The target, L-threonylcarbamoyladenylate synthase from Myxococcota: MAASEGVGVRRIVSERTALELLCLGEVVAVATESSFGLLADASNPRAVDRLFAAKHRESKGVGLIVPAFSAWERWVTEIPAHARLLAQRFWPGGLTIVLPAAHHVDTRLTQRGTIGVREAGPSAAARLARLSGLVLTATSANPPGAPAALDHVSAERALPGVWVAIGRAPGGLPSTLVALEGARGRLIREGAVARQAVGQVVALD

The starting binder, a nanobody: QVQLQESGGGLVQAGGSLRLSCAASGSISSFNTVGWYRQAPGKQREFVAISGIVFIIYAGSVKGRFTISRDNAKNTVYLQMNSLEPEDTAVYYCNVRLRGVQYWGQGTQVTVSA

Folding the sequences together gives this model.
Amino acid sequence: MAASEGVGVRRIVSERTALELLCLGEVVAVATESSFGLLADASNPRAVDRLFAAKHRESKGVGLIVPAFSAWERWVTEIPAHARLLAQRFWPGGLTIVLPAAHHVDTRLTQRGTIGVREAGPSAAARLARLSGLVLTATSANPPGAPAALDHVSAERALPGVWVAIGRAPGGLPSTLVALEGARGRLIREGAVARQAVGQVVALD
Amino acid sequence: QVQLQESGGGLVQAGGSLRLSCAASGSISSFNTVGWYRQAPGKQREFVAISGIVFIIYAGSVKGRFTISRDNAKNTVYLQMNSLEPEDTAVYYCNVRLRGVQYWGQGTQVTVSA
Repeated sequence: MAASEGVGVRRIVSERTALELLCLGEVVAVATESSFGLLADASNPRAVDRLFAAKHRESKGVGLIVPAFSAWERWVTEIPAHARLLAQRFWPGGLTIVLPAAHHVDTRLTQRGTIGVREAGPSAAARLARLSGLVLTATSANPPGAPAALDHVSAERALPGVWVAIGRAPGGLPSTLVALEGARGRLIREGAVARQAVGQVVALD
Repeated sequence: QVQLQESGGGLVQAGGSLRLSCAASGSISSFNTVGWYRQAPGKQREFVAISGIVFIIYAGSVKGRFTISRDNAKNTVYLQMNSLEPEDTAVYYCNVRLRGVQYWGQGTQVTVSA
């Protein structure tokens, strides 16, 4: 079953077709461990072009889902000891760790020179990252102010013209975002991982 | 670090065949994907064939004429190219993806004469 690139075809696709589309540099809305996210090959400038064309919003940044720890090391300038401990404790899972971006990272994916990275919890998005070996964007699939999409029907409706992988997301809170500078952390957003749990690993401001 | 070395390129008449090889320094069974890309002069690099764990995909322009395969014992990826056309003229690159990192070979030239 080959992916269609044309007008007049169904935009809801199997997970296998989504995998193929991502490897080809297409954007696909996919269930994460919370809601649907827009996935694209973060290393492919044309995929990033398509990502930003598909999403109408001013973003605080685009999160990244890595297929493995080794990818994380290549996408940030360094990984402090407490960042390693956070990842050991909470990954795979709903903690996004924000660190200075490596030189090669497309600046459209950064906020003030930083990127947020996670090894996503069990989900279609996590499987696609693992199987493809890609570092994938993960950004909200819904328009600004709209509720998060939790199934492929809602995601297709929210994103006309975007490929959507068949599936459901469980709902719940988005990932927790923590930024690290040296030995201290700053909690940007409390989400799936509670502030108290993060604070057991790194001193928070 | 994965090192890749392509071979098998050359000059061939339209309608002919070539088989490209890509020797890898690592175990190809561990790679997320292996693949072939090509770049014609003045054009962007484009995908030719990608083989993953659960899928194989071909560019529409080569489907039915090209076949990607692998020999895990030799850690080698192949591209069998049949019914070659002048439009297939390009530098062909081996590519692998492993744990979020891409590796590229140096490329091998394929030239198809009319």

The site combines helical target residues, including R16, L19, E20, C23, L24 and R74, with loop residues such as A68, G133 and L134. The nanobody, numbered sequentially along its chain, lays F47, F55 and I57 against the stretch from L19 to L24, while CDR1 and CDR3 meet near the target's G133. All structures and binding outcomes here are computed, and none has been measured.

## Mutant 1: N32->L and I53->R

Problem: Binder N32 hydrogen-bonds to the target's R130 backbone and rests against S132 and G133, while I53 grazes target L131. True or false: N32->L with I53->R changes predicted binding very little.

Solution: False; predicted binding deteriorates sharply, and no reliable pose emerges. Leucine cannot make asparagine's side-chain hydrogen bond, and arginine brings bulk and charge near a leucine. Either could be responsible.

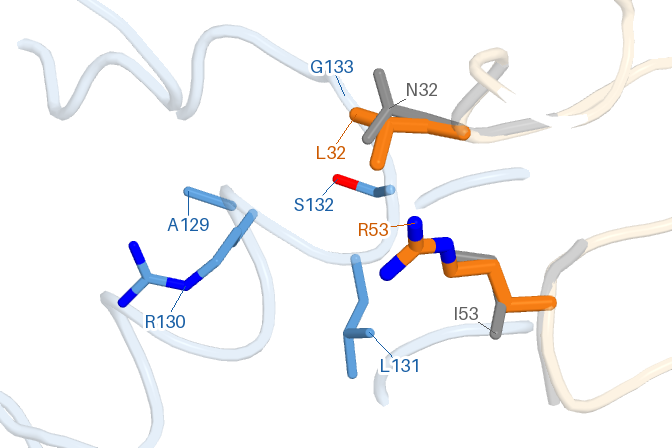
N32->L and I53->R laid onto the earlier pose near target R130 to G133, with old side chains gray, new ones orange and target residues blue. Each close-up shows one of several predicted models, with close polar atoms joined by dashes; only those that persist from model to model count as bonds in the text.

## Mutant 2: I53->L and G100->Y

Problem: Binder I53 skims target L131, and G100 makes a backbone-to-backbone hydrogen bond with target G133. Is I53->L with G100->Y likely to harm binding?

Solution: Yes, it is predicted to be very harmful, leaving no convincing pose. A tyrosine ring may not fit where the backbones meet, though the changes are not separated here.

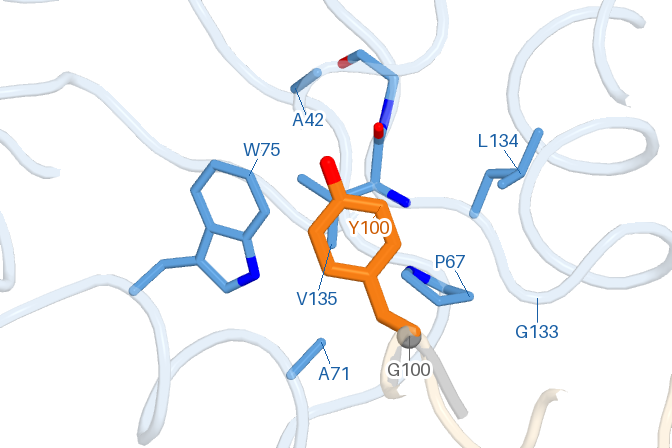
G100->Y laid onto the earlier pose near target P67, W75 and G133.

## Mutant 3: G100->R

Problem: How is predicted binding affected by G100->R alone, at the glycine bonded to the target's G133 backbone?

Solution: Very negatively, with no dependable placement of the binder. Glycine probably permits a close approach or a backbone shape that large residues cannot, which would also fit the tyrosine result.

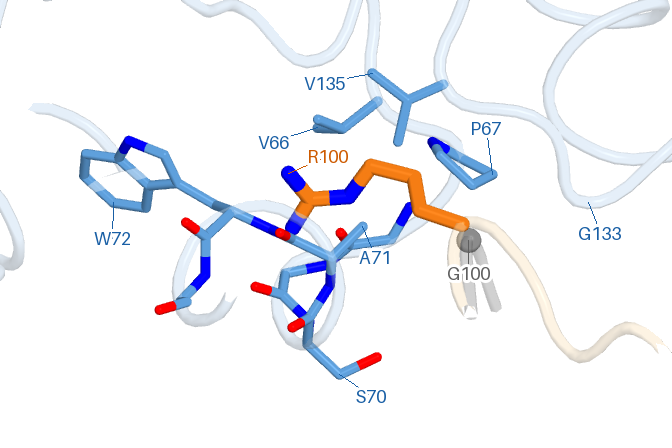
G100->R laid onto the earlier pose near target P67, A71 and G133.

## Mutant 4: V101->I

Problem: Binder V101 lies against target R74. Is my colleague right that V101->I should bind more poorly than the running best?

Solution: No, it is predicted to bind more strongly, and becomes the running best. I101 still meets R74, and binder R97 gains a salt bridge to target D41. The extra carbon may cover more of R74's hydrocarbon stem.

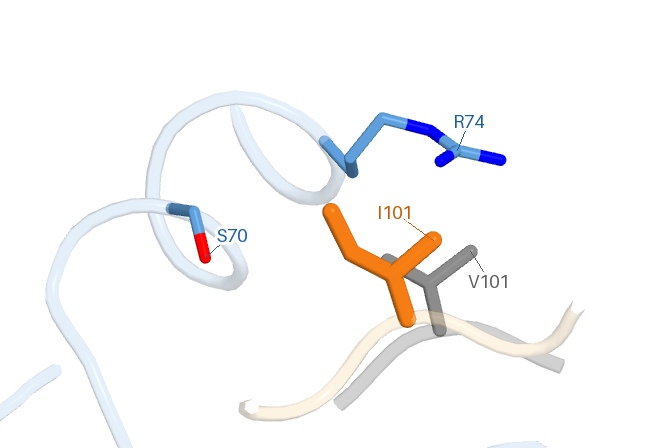
V101->I beside target S70 and R74.

## Mutant 5: N32->L and R97->I

Problem: Binder N32 bonds to the target's R130 backbone, while R97 pairs with target D41 and leans on L134. Describe how N32->L with R97->I is expected to bind compared with the running best.

Solution: Far more weakly in the prediction, with no trustworthy pose. Both replacements remove polar groups that the interface uses, so neither can be singled out.

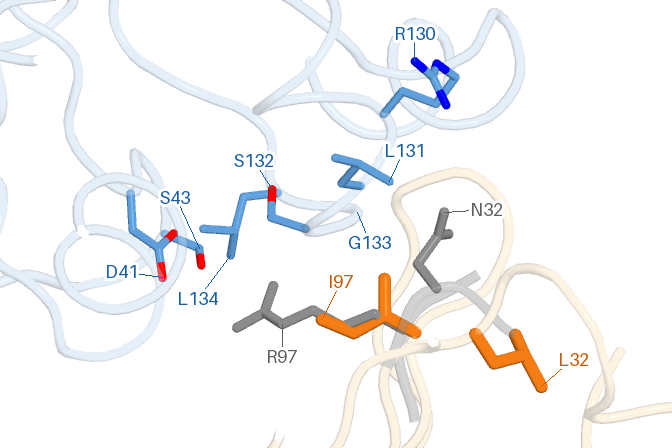
N32->L and R97->I laid onto the earlier pose near target D41, R130 and L134.

## Mutant 6: R99->N

Problem: Binder R99 rests on target A68. True or false: R99->N changes predicted binding very little.

Solution: True, and the running best stays. N99 hydrogen-bonds to target S70, touches A71 and R74, and bonds through its backbone to W75. Binder V54 and I101 also reach target L131 and H104, respectively. However, N32 loses its bond to target R130 and F55 leaves target E20, so gains and losses may cancel.

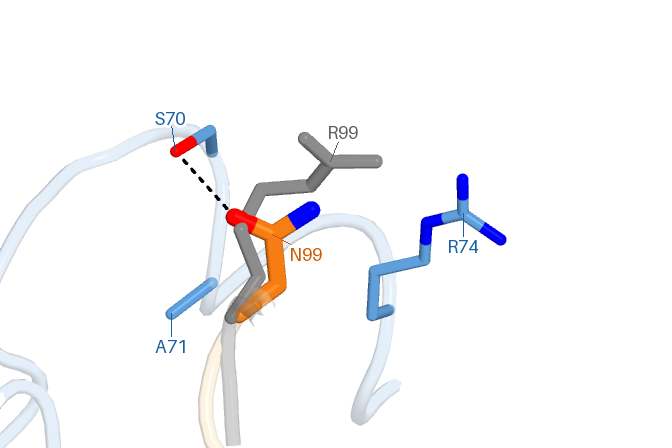
R99->N near target S70, A71 and R74, with the old binder laid onto the new pose.

## Mutant 7: R97->S

Problem: Binder R97 reaches target D41 and lies along L134. Is R97->S likely to harm binding?

Solution: Yes, the predicted loss is large, and no credible pose remains. Serine has neither the charge to pair with D41 nor, presumably, the length to cover L134. This single change shows that R97 matters in its own right.

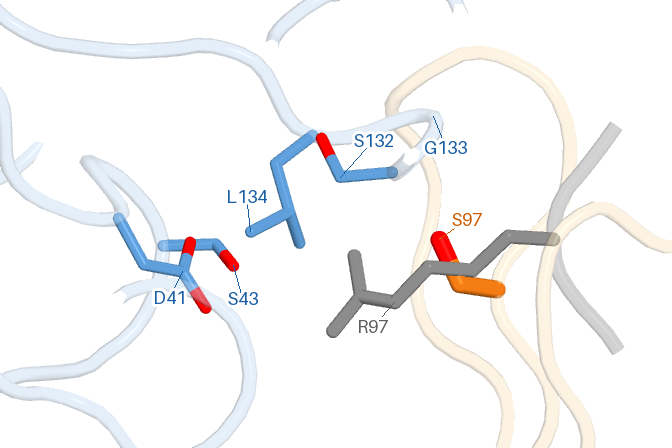
R97->S near target D41, S43 and L134.

## Mutant 8: G52->A

Problem: Binder G52, in CDR2, has no lasting contact with the target. How is predicted binding affected by G52->A?

Solution: Negatively. A52 makes no lasting contact either, so the contacts do not explain the loss. The added methyl might disturb the loop that carries binder F55 and I57.

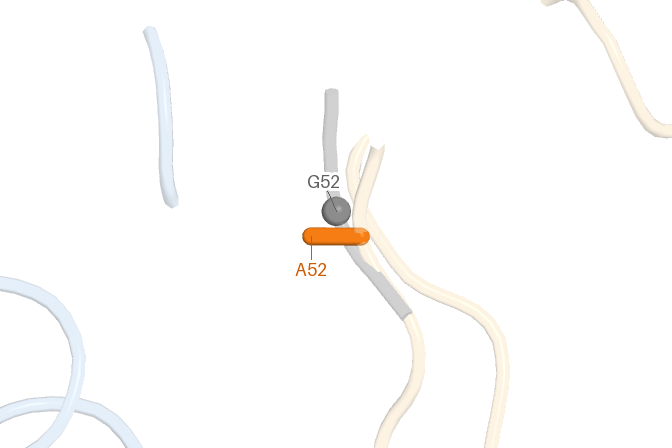
G52->A, with no target residue close enough to draw.

## Mutant 9: R99->N and I101->W

Problem: Binder R99 touches target A68, and I101 touches target R74. My colleague expects R99->N with I101->W to bind more poorly than the running best. Do you agree?

Solution: No, it is predicted to bind far more strongly, and both changes are carried forward. N99 stays on A68, while W101 spans target R74 and H104. Binder G100 gains a backbone hydrogen bond to target W75, although R97 loses its salt bridge.

A broad aromatic ring suits the flat groups of arginine and histidine. Since R99->N alone was neutral, tryptophan is the likelier driver, but the two may cooperate.

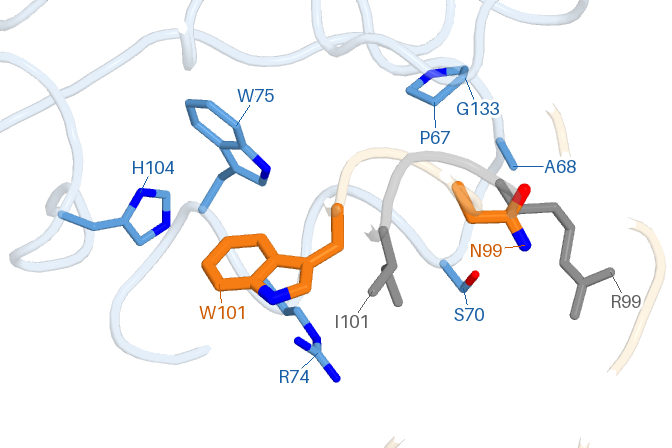
R99->N and I101->W among target A68, R74, W75 and H104.

## Mutant 10: Y103->K

Problem: In the running best, binder Y103 hydrogen-bonds to target R74. Describe how Y103->K is expected to bind by comparison.

Solution: It is predicted to bind more weakly. K103 finds no stable partner and W101 slips off target H104, although R97 regains target D41. Lysine cannot accept a hydrogen bond from R74, and its positive charge may be repelled there.

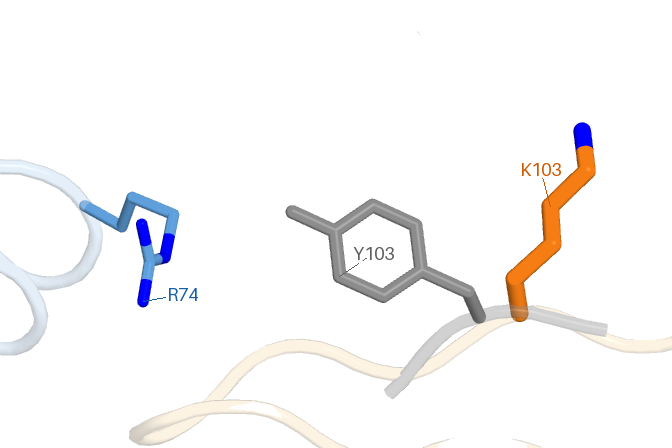
Y103->K beside target R74.

## Mutant 11: I28->T and I53->T

Problem: Neither I28 nor I53 of the running best touches the target consistently. True or false: I28->T with I53->T changes predicted binding very little.

Solution: False; predicted binding improves, and both changes join the running best. T28 stays clear of the target, T53 brushes target L131, and binder T33 now settles against target S132. Smaller, more polar side chains may help the loops seat, but these light contacts do not show which change helps.

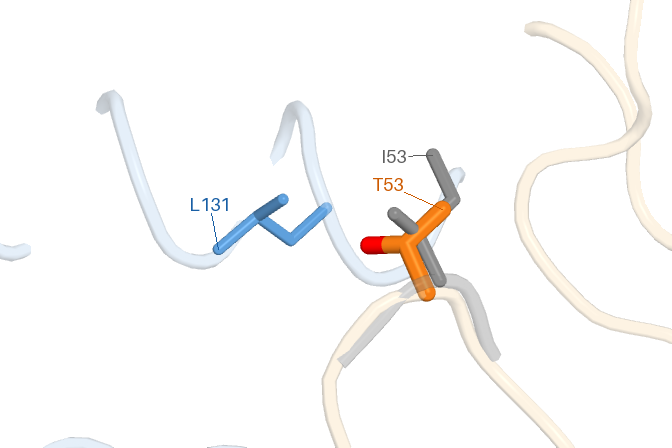
I53->T beside target L131.

## Mutant 12: T53->I and R97->Y

Problem: Binder T53 lightly touches target L131, and R97 lies on target L134. Is T53->I with R97->Y likely to harm binding?

Solution: Yes, severely in the prediction, which finds no reliable pose. Earlier designs docked with I53, so suspicion falls mainly on Y97, whose rigid ring may fit poorly where a flexible arginine lay.

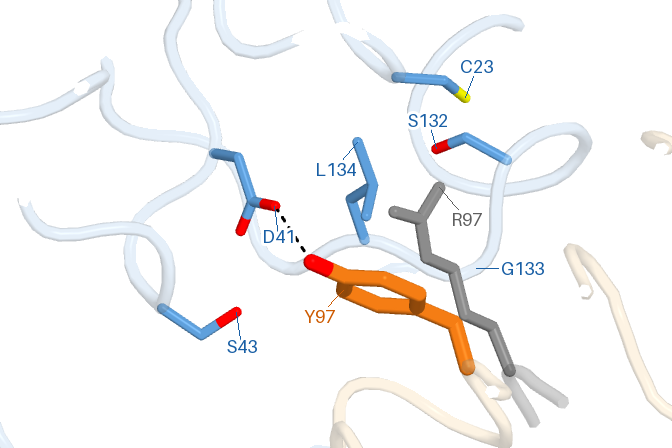
R97->Y near target D41, G133 and L134.

## Mutant 13: W101->L

Problem: Binder W101 covers target R74 and H104. How is predicted binding affected by W101->L?

Solution: Very negatively. L101 touches both residues and W75 too, while N99 picks up target S70 and A71. Meanwhile, binder N32 loses its bond to target R130, and both N32 and T33 leave target S132. The smaller side chain seems to let the binder shift at CDR1's expense.

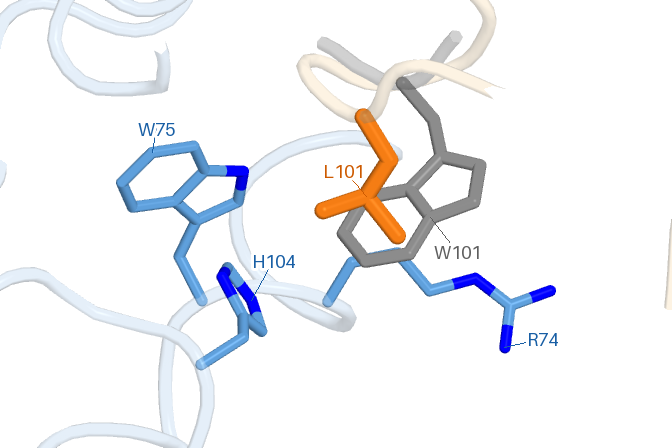
W101->L among target R74, W75 and H104.

## Mutant 14: V54->I and W101->I

Problem: Binder V54 bonds through its backbone to target R16, and W101 sits against target R74 and H104. Is my colleague right to expect poorer binding from V54->I with W101->I?

Solution: Yes, predicted binding is much poorer. I54 keeps its bond and adds target L19, and binder Q102 bonds to target S43. But I101 no longer reaches H104, and G100 loses its bond to target W75. Given the leucine result, losing the large ring is the likelier cause.

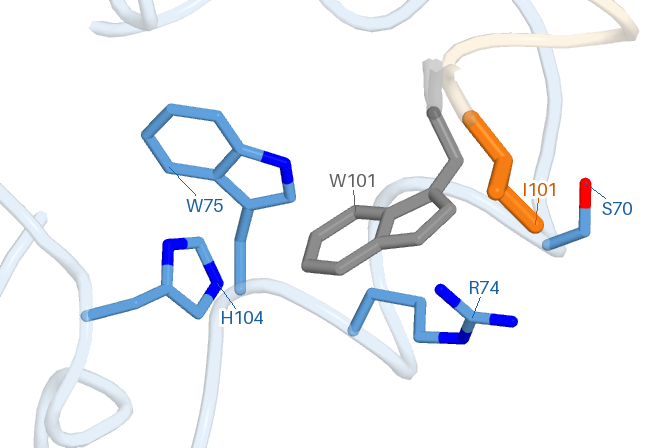
W101->I near target R74, W75 and H104.

## Mutant 15: V54->I and R97->N

Problem: Binder V54 holds a backbone bond to target R16, and R97 rests on target L134. Describe the expected binding of V54->I with R97->N relative to the running best.

Solution: It is predicted to be weaker. I54 again adds target L19, but N97 only skims target S132, G133 and L134. Binder G100, W101 and Y103 lose their contacts with target W75, H104 and R74, respectively. Asparagine may be too short to brace CDR3, though V54->I is not tested alone.

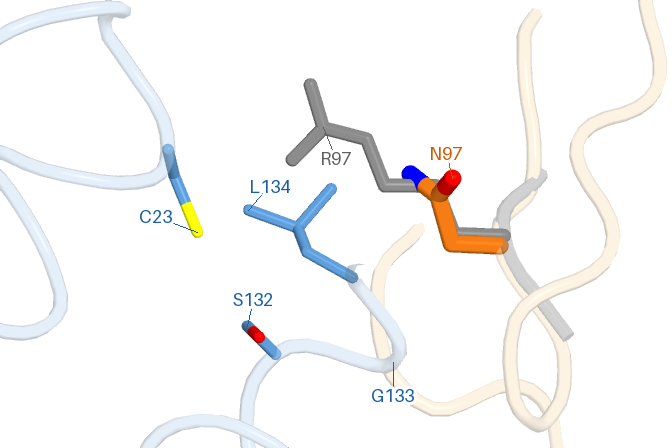
R97->N near target S132, G133 and L134.

## Mutant 16: I57->L and R97->Y

Problem: Binder I57 sits against target E20 and L24, and R97 against target L134. True or false: I57->L with R97->Y changes predicted binding very little.

Solution: False; predicted binding deteriorates greatly, with no convincing pose. Both mutants carrying Y97 behave this way, which points toward tyrosine and leaves the effect of L57 unknown.

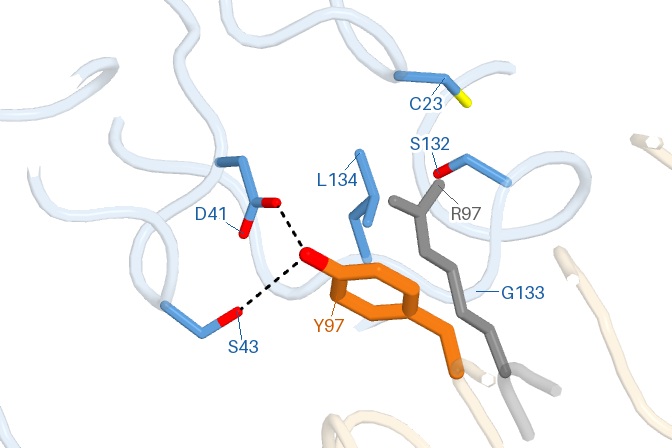
R97->Y near target C23, D41 and L134.

## What the predictions favor

The overall best is mutant 11, which carries I28->T, I53->T, R99->N and V101->W relative to the start. It has a confidently modelled interface and is predicted to bind far better than the starting nanobody.

Its sequence: QVQLQESGGGLVQAGGSLRLSCAASGSTSSFNTVGWYRQAPGKQREFVAISGTVFIIYAGSVKGRFTISRDNAKNTVYLQMNSLEPEDTAVYYCNVRLNGWQYWGQGTQVTVSA

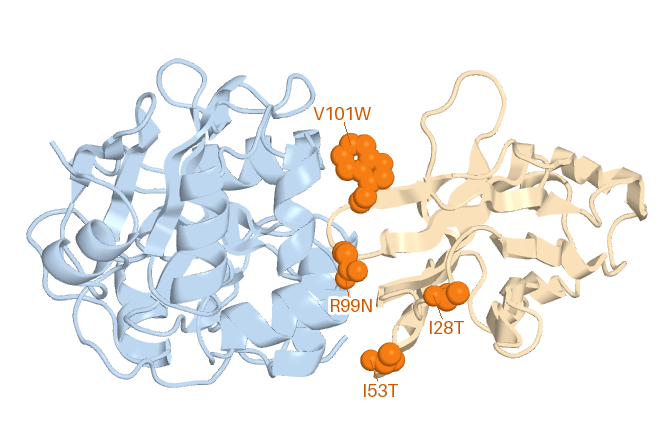
The final complex, with the target pale blue, the binder pale orange and side chains that differ from the start as orange spheres.

The predictions favor a large aromatic side chain at binder position 101, spanning the target's R74 and H104, with Y103 offering R74 a hydrogen bond. They favor glycine at 100, whose backbone bonds to target G133 and W75, and arginine at 97 along target L134. Arginine's length and shape may matter more than its salt bridge, which the best design lacks.

Binder N32 is worth keeping for its bond to the target's R130 backbone, although it was only replaced alongside other changes. The hydrophobic F47, F55 and I57 cover the target helix from L19 to L24, but their alternatives are largely unexplored. Position 99 accepts arginine or asparagine, and threonines at 28 and 53 are favored as a pair.

The changes to avoid, going by the predictions, are bulk at 100, alanine at 52, lysine at 103, a smaller aliphatic residue in place of W101, and a shorter or aromatic residue in place of R97.